Researcher: The target is a TipAS antibiotic-recognition domain-containing protein from Pseudonocardiaceae: MQPDTPSSIHRLDPDEAVQDATALVGHLDPDSTERLDGSQHPTPARLGHDWNRISATIADFCAARVPVDDARVQEVIHDHYRWICHFWTPDRDSYVRLANLYVNQPKFRKRIERKKPAGTATYLKDAMLAYASTHLH

The starting nanobody, numbered sequentially rather than by an antibody scheme, is: EVQLVESGGGLVQAGGSLRLSCVASGIFSFDFLNAWYRQPPGNERDWVATIFLVRTRYADSVKGRFTVSRDNAKNTLYLQMNSLEPEDTATYYCWDFANDIWGQGTLVTVSS

Predicted complex (target, then binder):
Amino acid sequence: MQPDTPSSIHRLDPDEAVQDATALVGHLDPDSTERLDGSQHPTPARLGHDWNRISATIADFCAARVPVDDARVQEVIHDHYRWICHFWTPDRDSYVRLANLYVNQPKFRKRIERKKPAGTATYLKDAMLAYASTHLH
Amino acid sequence: EVQLVESGGGLVQAGGSLRLSCVASGIFSFDFLNAWYRQPPGNERDWVATIFLVRTRYADSVKGRFTVSRDNAKNTLYLQMNSLEPEDTATYYCWDFANDIWGQGTLVTVSS
Repeated sequence: MQPDTPSSIHRLDPDEAVQDATALVGHLDPDSTERLDGSQHPTPARLGHDWNRISATIADFCAARVPVDDARVQEVIHDHYRWICHFWTPDRDSYVRLANLYVNQPKFRKRIERKKPAGTATYLKDAMLAYASTHLH
Repeated sequence: EVQLVESGGGLVQAGGSLRLSCVASGIFSFDFLNAWYRQPPGNERDWVATIFLVRTRYADSVKGRFTVSRDNAKNTLYLQMNSLEPEDTATYYCWDFANDIWGQGTLVTVSS
């Protein structure tokens, strides 16, 4: 039975393309699935360290006007992709949705660009789009 | 300045429920990556639940019993804890990724 009026439901389904990492793997390995339990959740310190390195490096590339498809840029975007994999394994469409979220929601854009060159969030988005196009399905 | 304050802890009998709140001050907004951790007496701080954008993840020990959520209008992160067990006794801490800050904790004691 399908609800006709989604007024009680606020926009969870499009972002549900972001799924548990075990559900987004093209095939499920029972041993691999069990290793994704809470004991493998990264610490706040590791999450912060990796994000700060990734975002600062992207900001440097943006300031130097390095093309987003440059191999060095794409290596850092691969690090960003793996950082996201702590929360789910994006397919092409969901990674593109995340990239657009970084730019289209002012609070995320402002966070990414704080004390960084203007356009850093758009640069990150464009680099993520290039990554998704060549590496994700 | 930004500070996080947890509340809602206390003494509860096994099988009971508690709702923890974490309120942020200032222009701070819970909106990206937040988590709850807990530190049982005499033990290290353990991961409980994470909310990333709209996606939630839970430690196996609490899955199905605990629910993390955010209310952006109230600038508050919640942890609803149901079917509490004595093993859930701990000081519970909220964490905000964007500012890399912790609350001071709220004690939950579950008696049998």

How does it sit?

Modeller: Every structure, gain and loss here is computed rather than measured. The binder covers a largely helical, aromatic surface. Its CDR1 residues Phe32 and Leu33 meet target Trp83, while CDR2's Phe52 and Leu53 reach target Phe87, Trp88, Leu101 and Phe108. CDR3's Trp95 and Phe97 rest on target Leu47, and framework aromatics cover target His41 and Pro44.

Researcher: Does F32K with A98W loosen the hold on the target?

Modeller: Yes, the predicted hold is far weaker, with no reliable placement. Binder Phe32 had touched target Trp83, Tyr102 and Phe108, and CDR3's Ala98 lay against target Arg111. Lysine may bury a charge among rings, or tryptophan may crowd the interface.

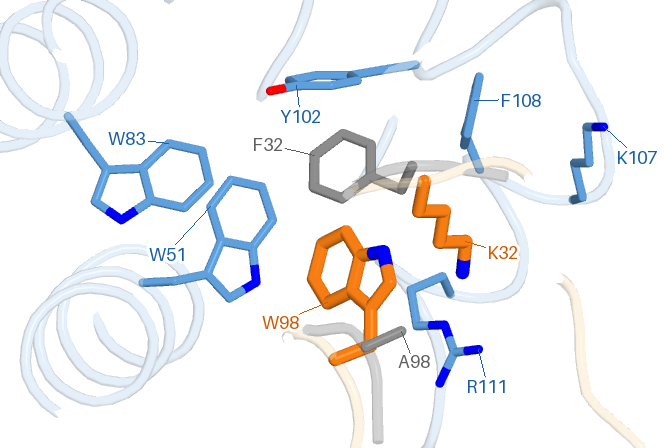
F32K and A98W near target Trp83, Phe108 and Arg111, with old side chains gray, new ones orange and target residues blue. These views use one predicted model apiece and draw its polar contacts as dashes; the description keeps to bonds found in a majority of the models.

Researcher: What's the verdict on R57Y with F97I?

Modeller: Unfavorable: much weaker predicted binding, and an uncertain pose. In the starting design, CDR2's Arg57 hydrogen-bonds to the backbone of target His86 and Phe87, and binder Phe97 spans target Leu47, Trp51 and Trp83. The smaller isoleucine may not fill that space.

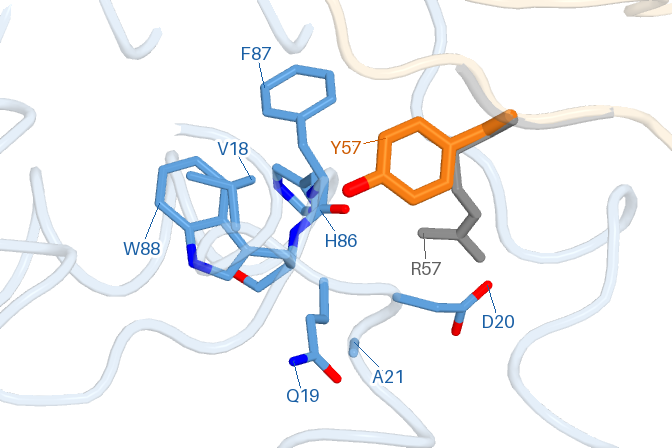
R57Y near target His86, Phe87 and Trp88.

Researcher: Does R55W with N99T compromise recognition?

Modeller: Yes, predicted recognition declines. At CDR2 position 55, arginine only grazed target Phe87, whereas tryptophan lies against target Leu28, Thr33 and Trp88. CDR3's position 99 loses a faint touch on target Arg111. These contacts don't readily explain the decline.

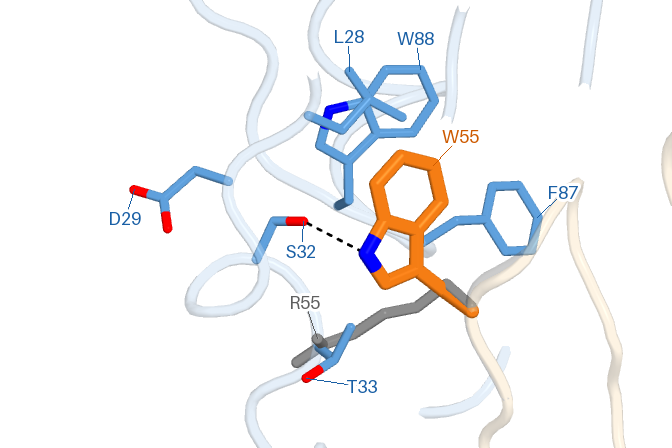
R55W near target Leu28, Thr33 and Trp88.

Researcher: How does F30L with A98D rank against the running best?

Modeller: Far above it in predicted binding, so both mutations carry forward. CDR1's position 30 makes no lasting contact either way. Binder Asp98 keeps alanine's contact with target Arg111 and adds a salt bridge. That charge pairing is a plausible cause, though the pose also shifts, bringing binder Phe32 against the same arginine.

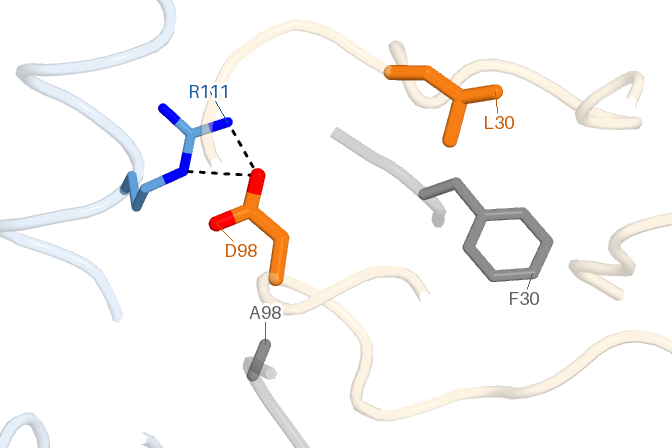
F30L and A98D, with target Arg111.

Researcher: Is F32G with R57K likely to strengthen binding?

Modeller: No, it is predicted to weaken it greatly. Binder Phe32 now sits against target Trp51, Phe108 and Arg111, but glycine merely brushes target Lys107. In the shifted pose, binder Lys57 bonds to target His86's backbone, where arginine bonded to target Leu36's. Removing the ring probably leaves a gap.

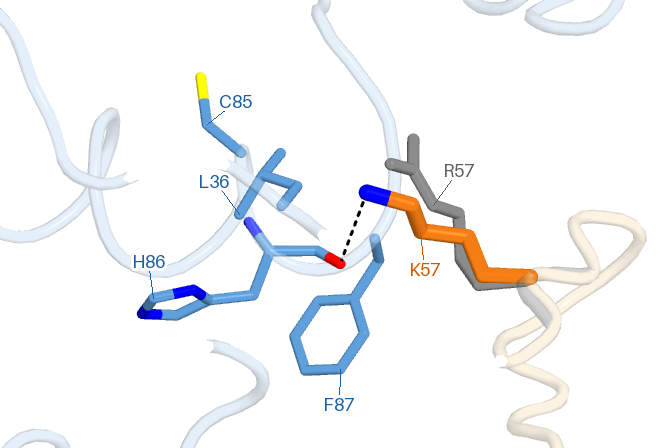
R57K near target Leu36, His86 and Phe87.

Researcher: Does L53H with R57I compromise binding relative to the running best?

Modeller: Yes, severely, in the prediction. Binder His53 keeps leucine's contacts with target Leu101 and Phe108 but loses Val25, and is rather polar for those neighbors. Binder Ile57 still touches target Phe87, but its side chain cannot replace arginine's hydrogen bond.

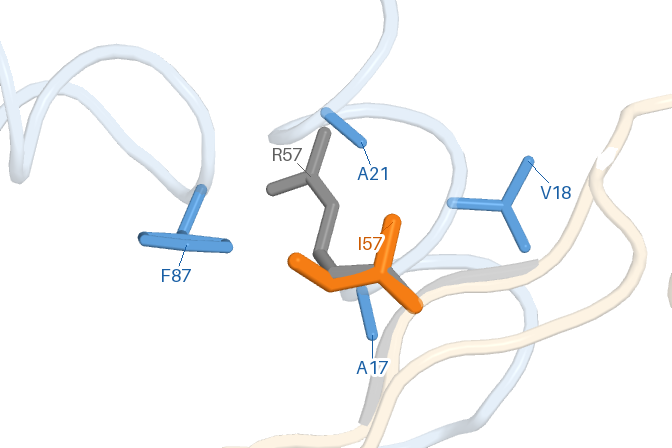
R57I near target Ala21 and Phe87.

Researcher: Does L33E with F52Y reduce the hold?

Modeller: Yes, the modelled hold drops sharply, and no dependable pose emerges. Binder Leu33 and Phe52 both lay against target Trp83 and Phe87, with the phenylalanine also reaching target Ile84 and Trp88. A carboxylate or an added hydroxyl could be costly to bury there.

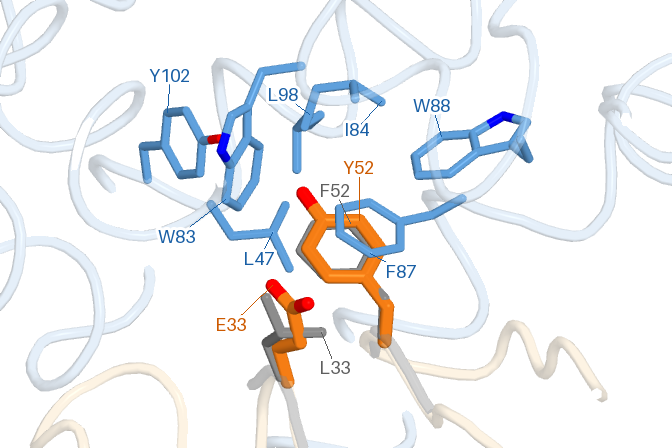
L33E and F52Y near target Trp83, Ile84, Phe87 and Trp88.

Researcher: What's the verdict on D31N with L33V?

Modeller: Strongly unfavorable for predicted binding. CDR1's Asp31 forms salt bridges with target Lys107 and Arg111. Neutral asparagine still touches the lysine and hydrogen-bonds to the arginine, but cannot pair charges. The shorter binder Val33 keeps target Phe87 and loses Trp83. Either loss could matter.

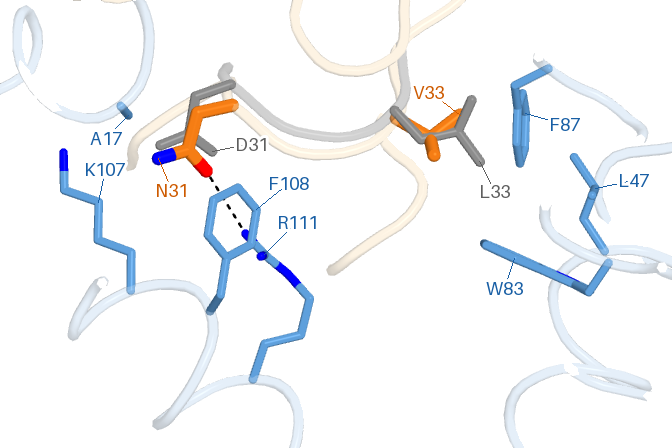
D31N and L33V near target Trp83, Phe87, Lys107 and Arg111.

Researcher: Does D31S with R57Y compromise recognition?

Modeller: Yes, predicted recognition is far poorer. Binder Ser31 loses both salt bridges and has no stable contact. Binder Tyr57 bonds to target Phe87's backbone instead of Leu36's. The pose moves, and new contacts elsewhere apparently fail to compensate.

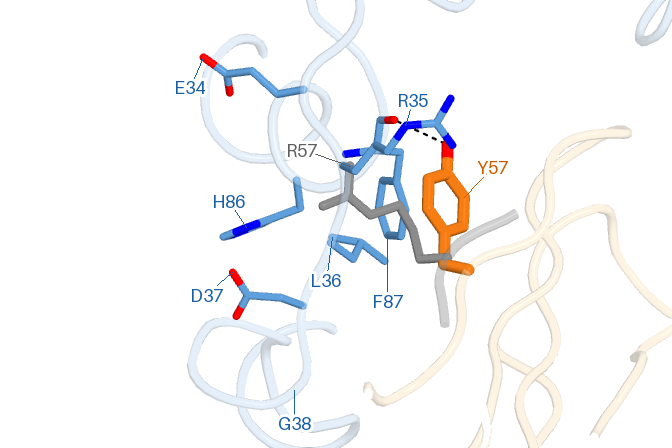
R57Y near target Leu36, His86 and Phe87.

Researcher: Where does T50I with R57Y rank?

Modeller: Below the running best in predicted binding. CDR2's Thr50 hydrogen-bonds to target His41 and touches Phe87, while isoleucine, lacking a hydroxyl, meets target Pro44 instead. Binder Tyr57 again bonds to target Phe87's backbone. The shift also breaks binder Asp31's bridge to target Lys107, so lost polar pairings may be responsible.

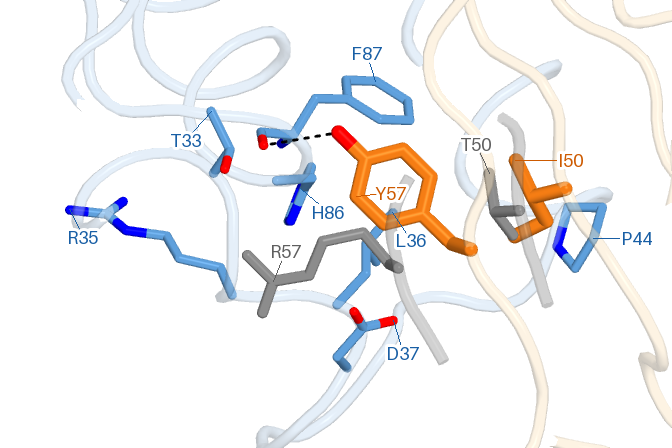
T50I and R57Y near target Leu36, Pro44 and Phe87.

Researcher: Is D31E with L53M likely to strengthen binding?

Modeller: No, a large drop is predicted. Binder Glu31 retains the charge and touches target Lys107, yet forms neither salt bridge, suggesting that length matters too. Binder Met53 stays on target Leu101 and Phe108, trading Val25 for Leu98.

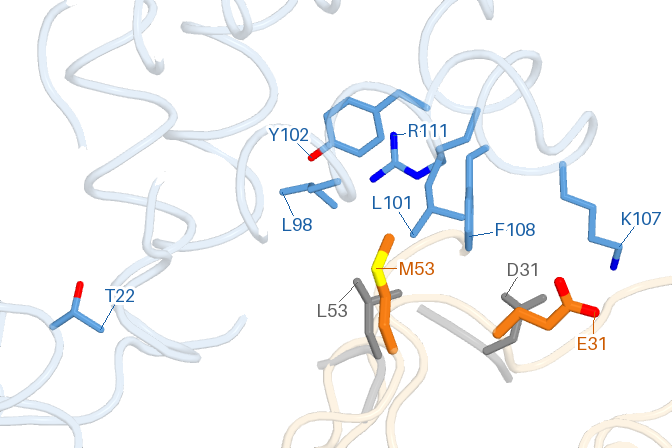
D31E and L53M near target Leu98, Leu101, Lys107 and Arg111.

Researcher: Does F52L with L53F compromise binding?

Modeller: Yes, computed binding falls a long way. Binder Leu52 keeps target Phe87 but loses Trp83, Ile84 and Trp88. Binder Phe53 keeps target Leu101 and gains Ala21, but leaves Val25 and Phe108. Both remain hydrophobic, so shape probably counts here.

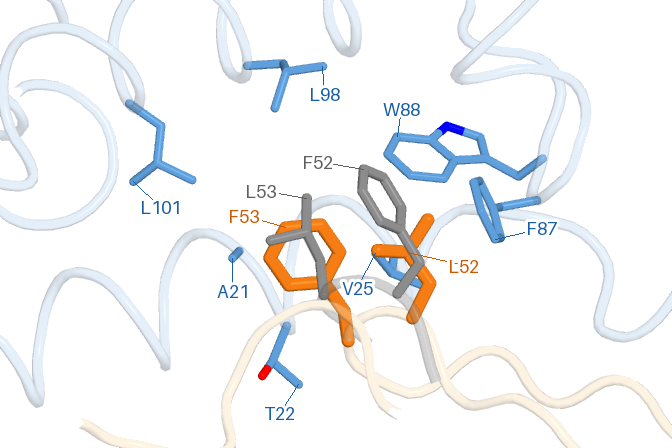
F52L and L53F near target Ala21, Phe87, Trp88 and Leu101.

Researcher: Does T50I with D98M weaken the hold?

Modeller: Yes, the predicted hold is much reduced. Binder Ile50 touches target Pro44, Leu47 and Phe87 but forfeits the His41 hydrogen bond. Binder Met98 lies against target Trp51 and Arg111 without a salt bridge, and the shifted pose also breaks binder Asp31's bridge to that arginine. Extra nonpolar contact seems a poor substitute.

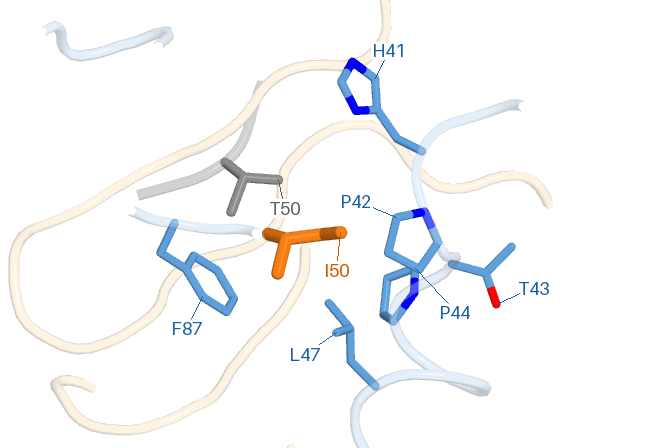
T50I near target His41, Pro44, Leu47 and Phe87.

Researcher: What's the verdict on F28G with R55H?

Modeller: Favorable: stronger predicted binding, and this mutant becomes the running best. CDR1's position 28 has no persistent contact before or after. Binder His55 stays against target Trp88 but gives up arginine's hydrogen bonds to target Ser32. The pose adjusts, and binder Ser29 gains a hydrogen bond to target Lys107. Glycine might let the loop settle differently, but neither mutation can be credited alone.

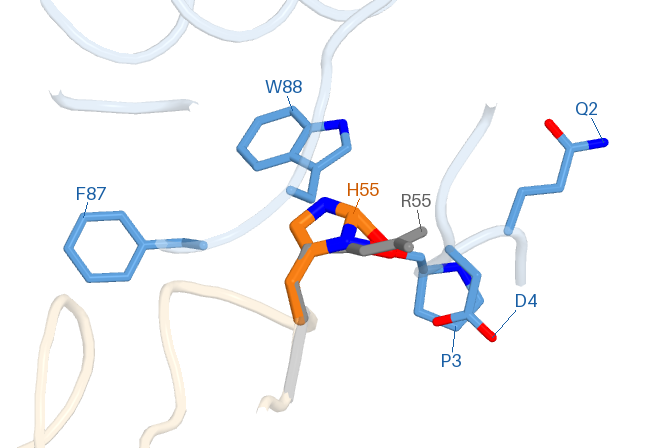
R55H near target Phe87 and Trp88.

Researcher: Does F32Y with F52G compromise recognition?

Modeller: Yes, predicted recognition suffers heavily, and the placement is unreliable. Binder Phe32 rested on target Phe108, where tyrosine's hydroxyl may fit poorly. Glycine at binder position 52 removes the ring that met target Trp83, Ile84, Phe87 and Trp88.

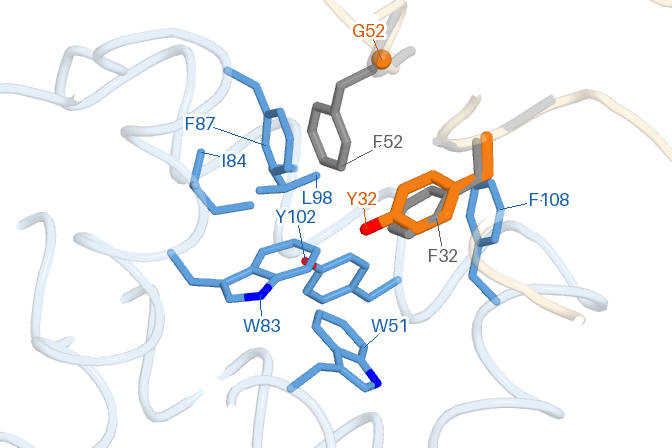
F32Y and F52G near target Trp83, Ile84, Phe87 and Phe108.

Researcher: Which design is best overall?

Modeller: The one carrying F28G, F30L, R55H and A98D, with a confidently modelled interface and far better predicted binding than the start: EVQLVESGGGLVQAGGSLRLSCVASGIGSLDFLNAWYRQPPGNERDWVATIFLVHTRYADSVKGRFTVSRDNAKNTLYLQMNSLEPEDTATYYCWDFDNDIWGQGTLVTVSS

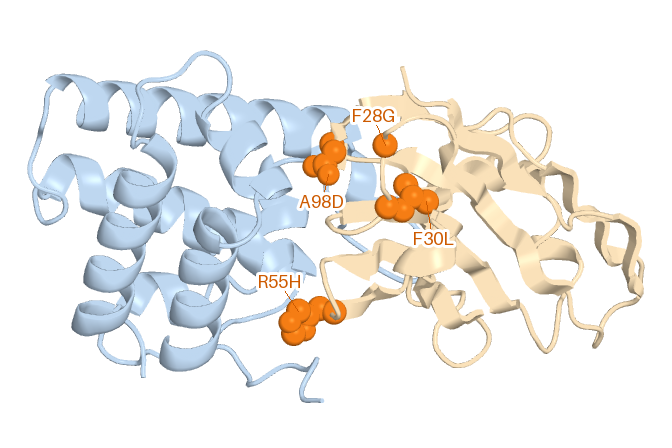
The final complex, with the target pale blue, the binder pale orange and side chains that differ from the start as orange spheres.

Researcher: What does this target want from a binder?

Modeller: The predictions favor a closely fitted hydrophobic core: phenylalanines at binder positions 32, 52 and 97 and leucines at 33 and 53, covering the target's Trp51, Trp83, Phe87, Trp88, Leu101 and Phe108. Binder Tyr37, Trp95 and Trp102 cover target Pro44, though they went untested.

Around that core, they favor aspartates at binder positions 31 and 98, facing target Lys107 and Arg111. They also favor binder Thr50 bonding to target His41, and binder Arg57 bonding to the target backbone.

Because mutations came in pairs, each preference is an inference. Still, the predictions argue against shrinking the core side chains or making them polar, neutralizing either aspartate, lengthening binder Asp31, or trading these polar pairings for more nonpolar contact.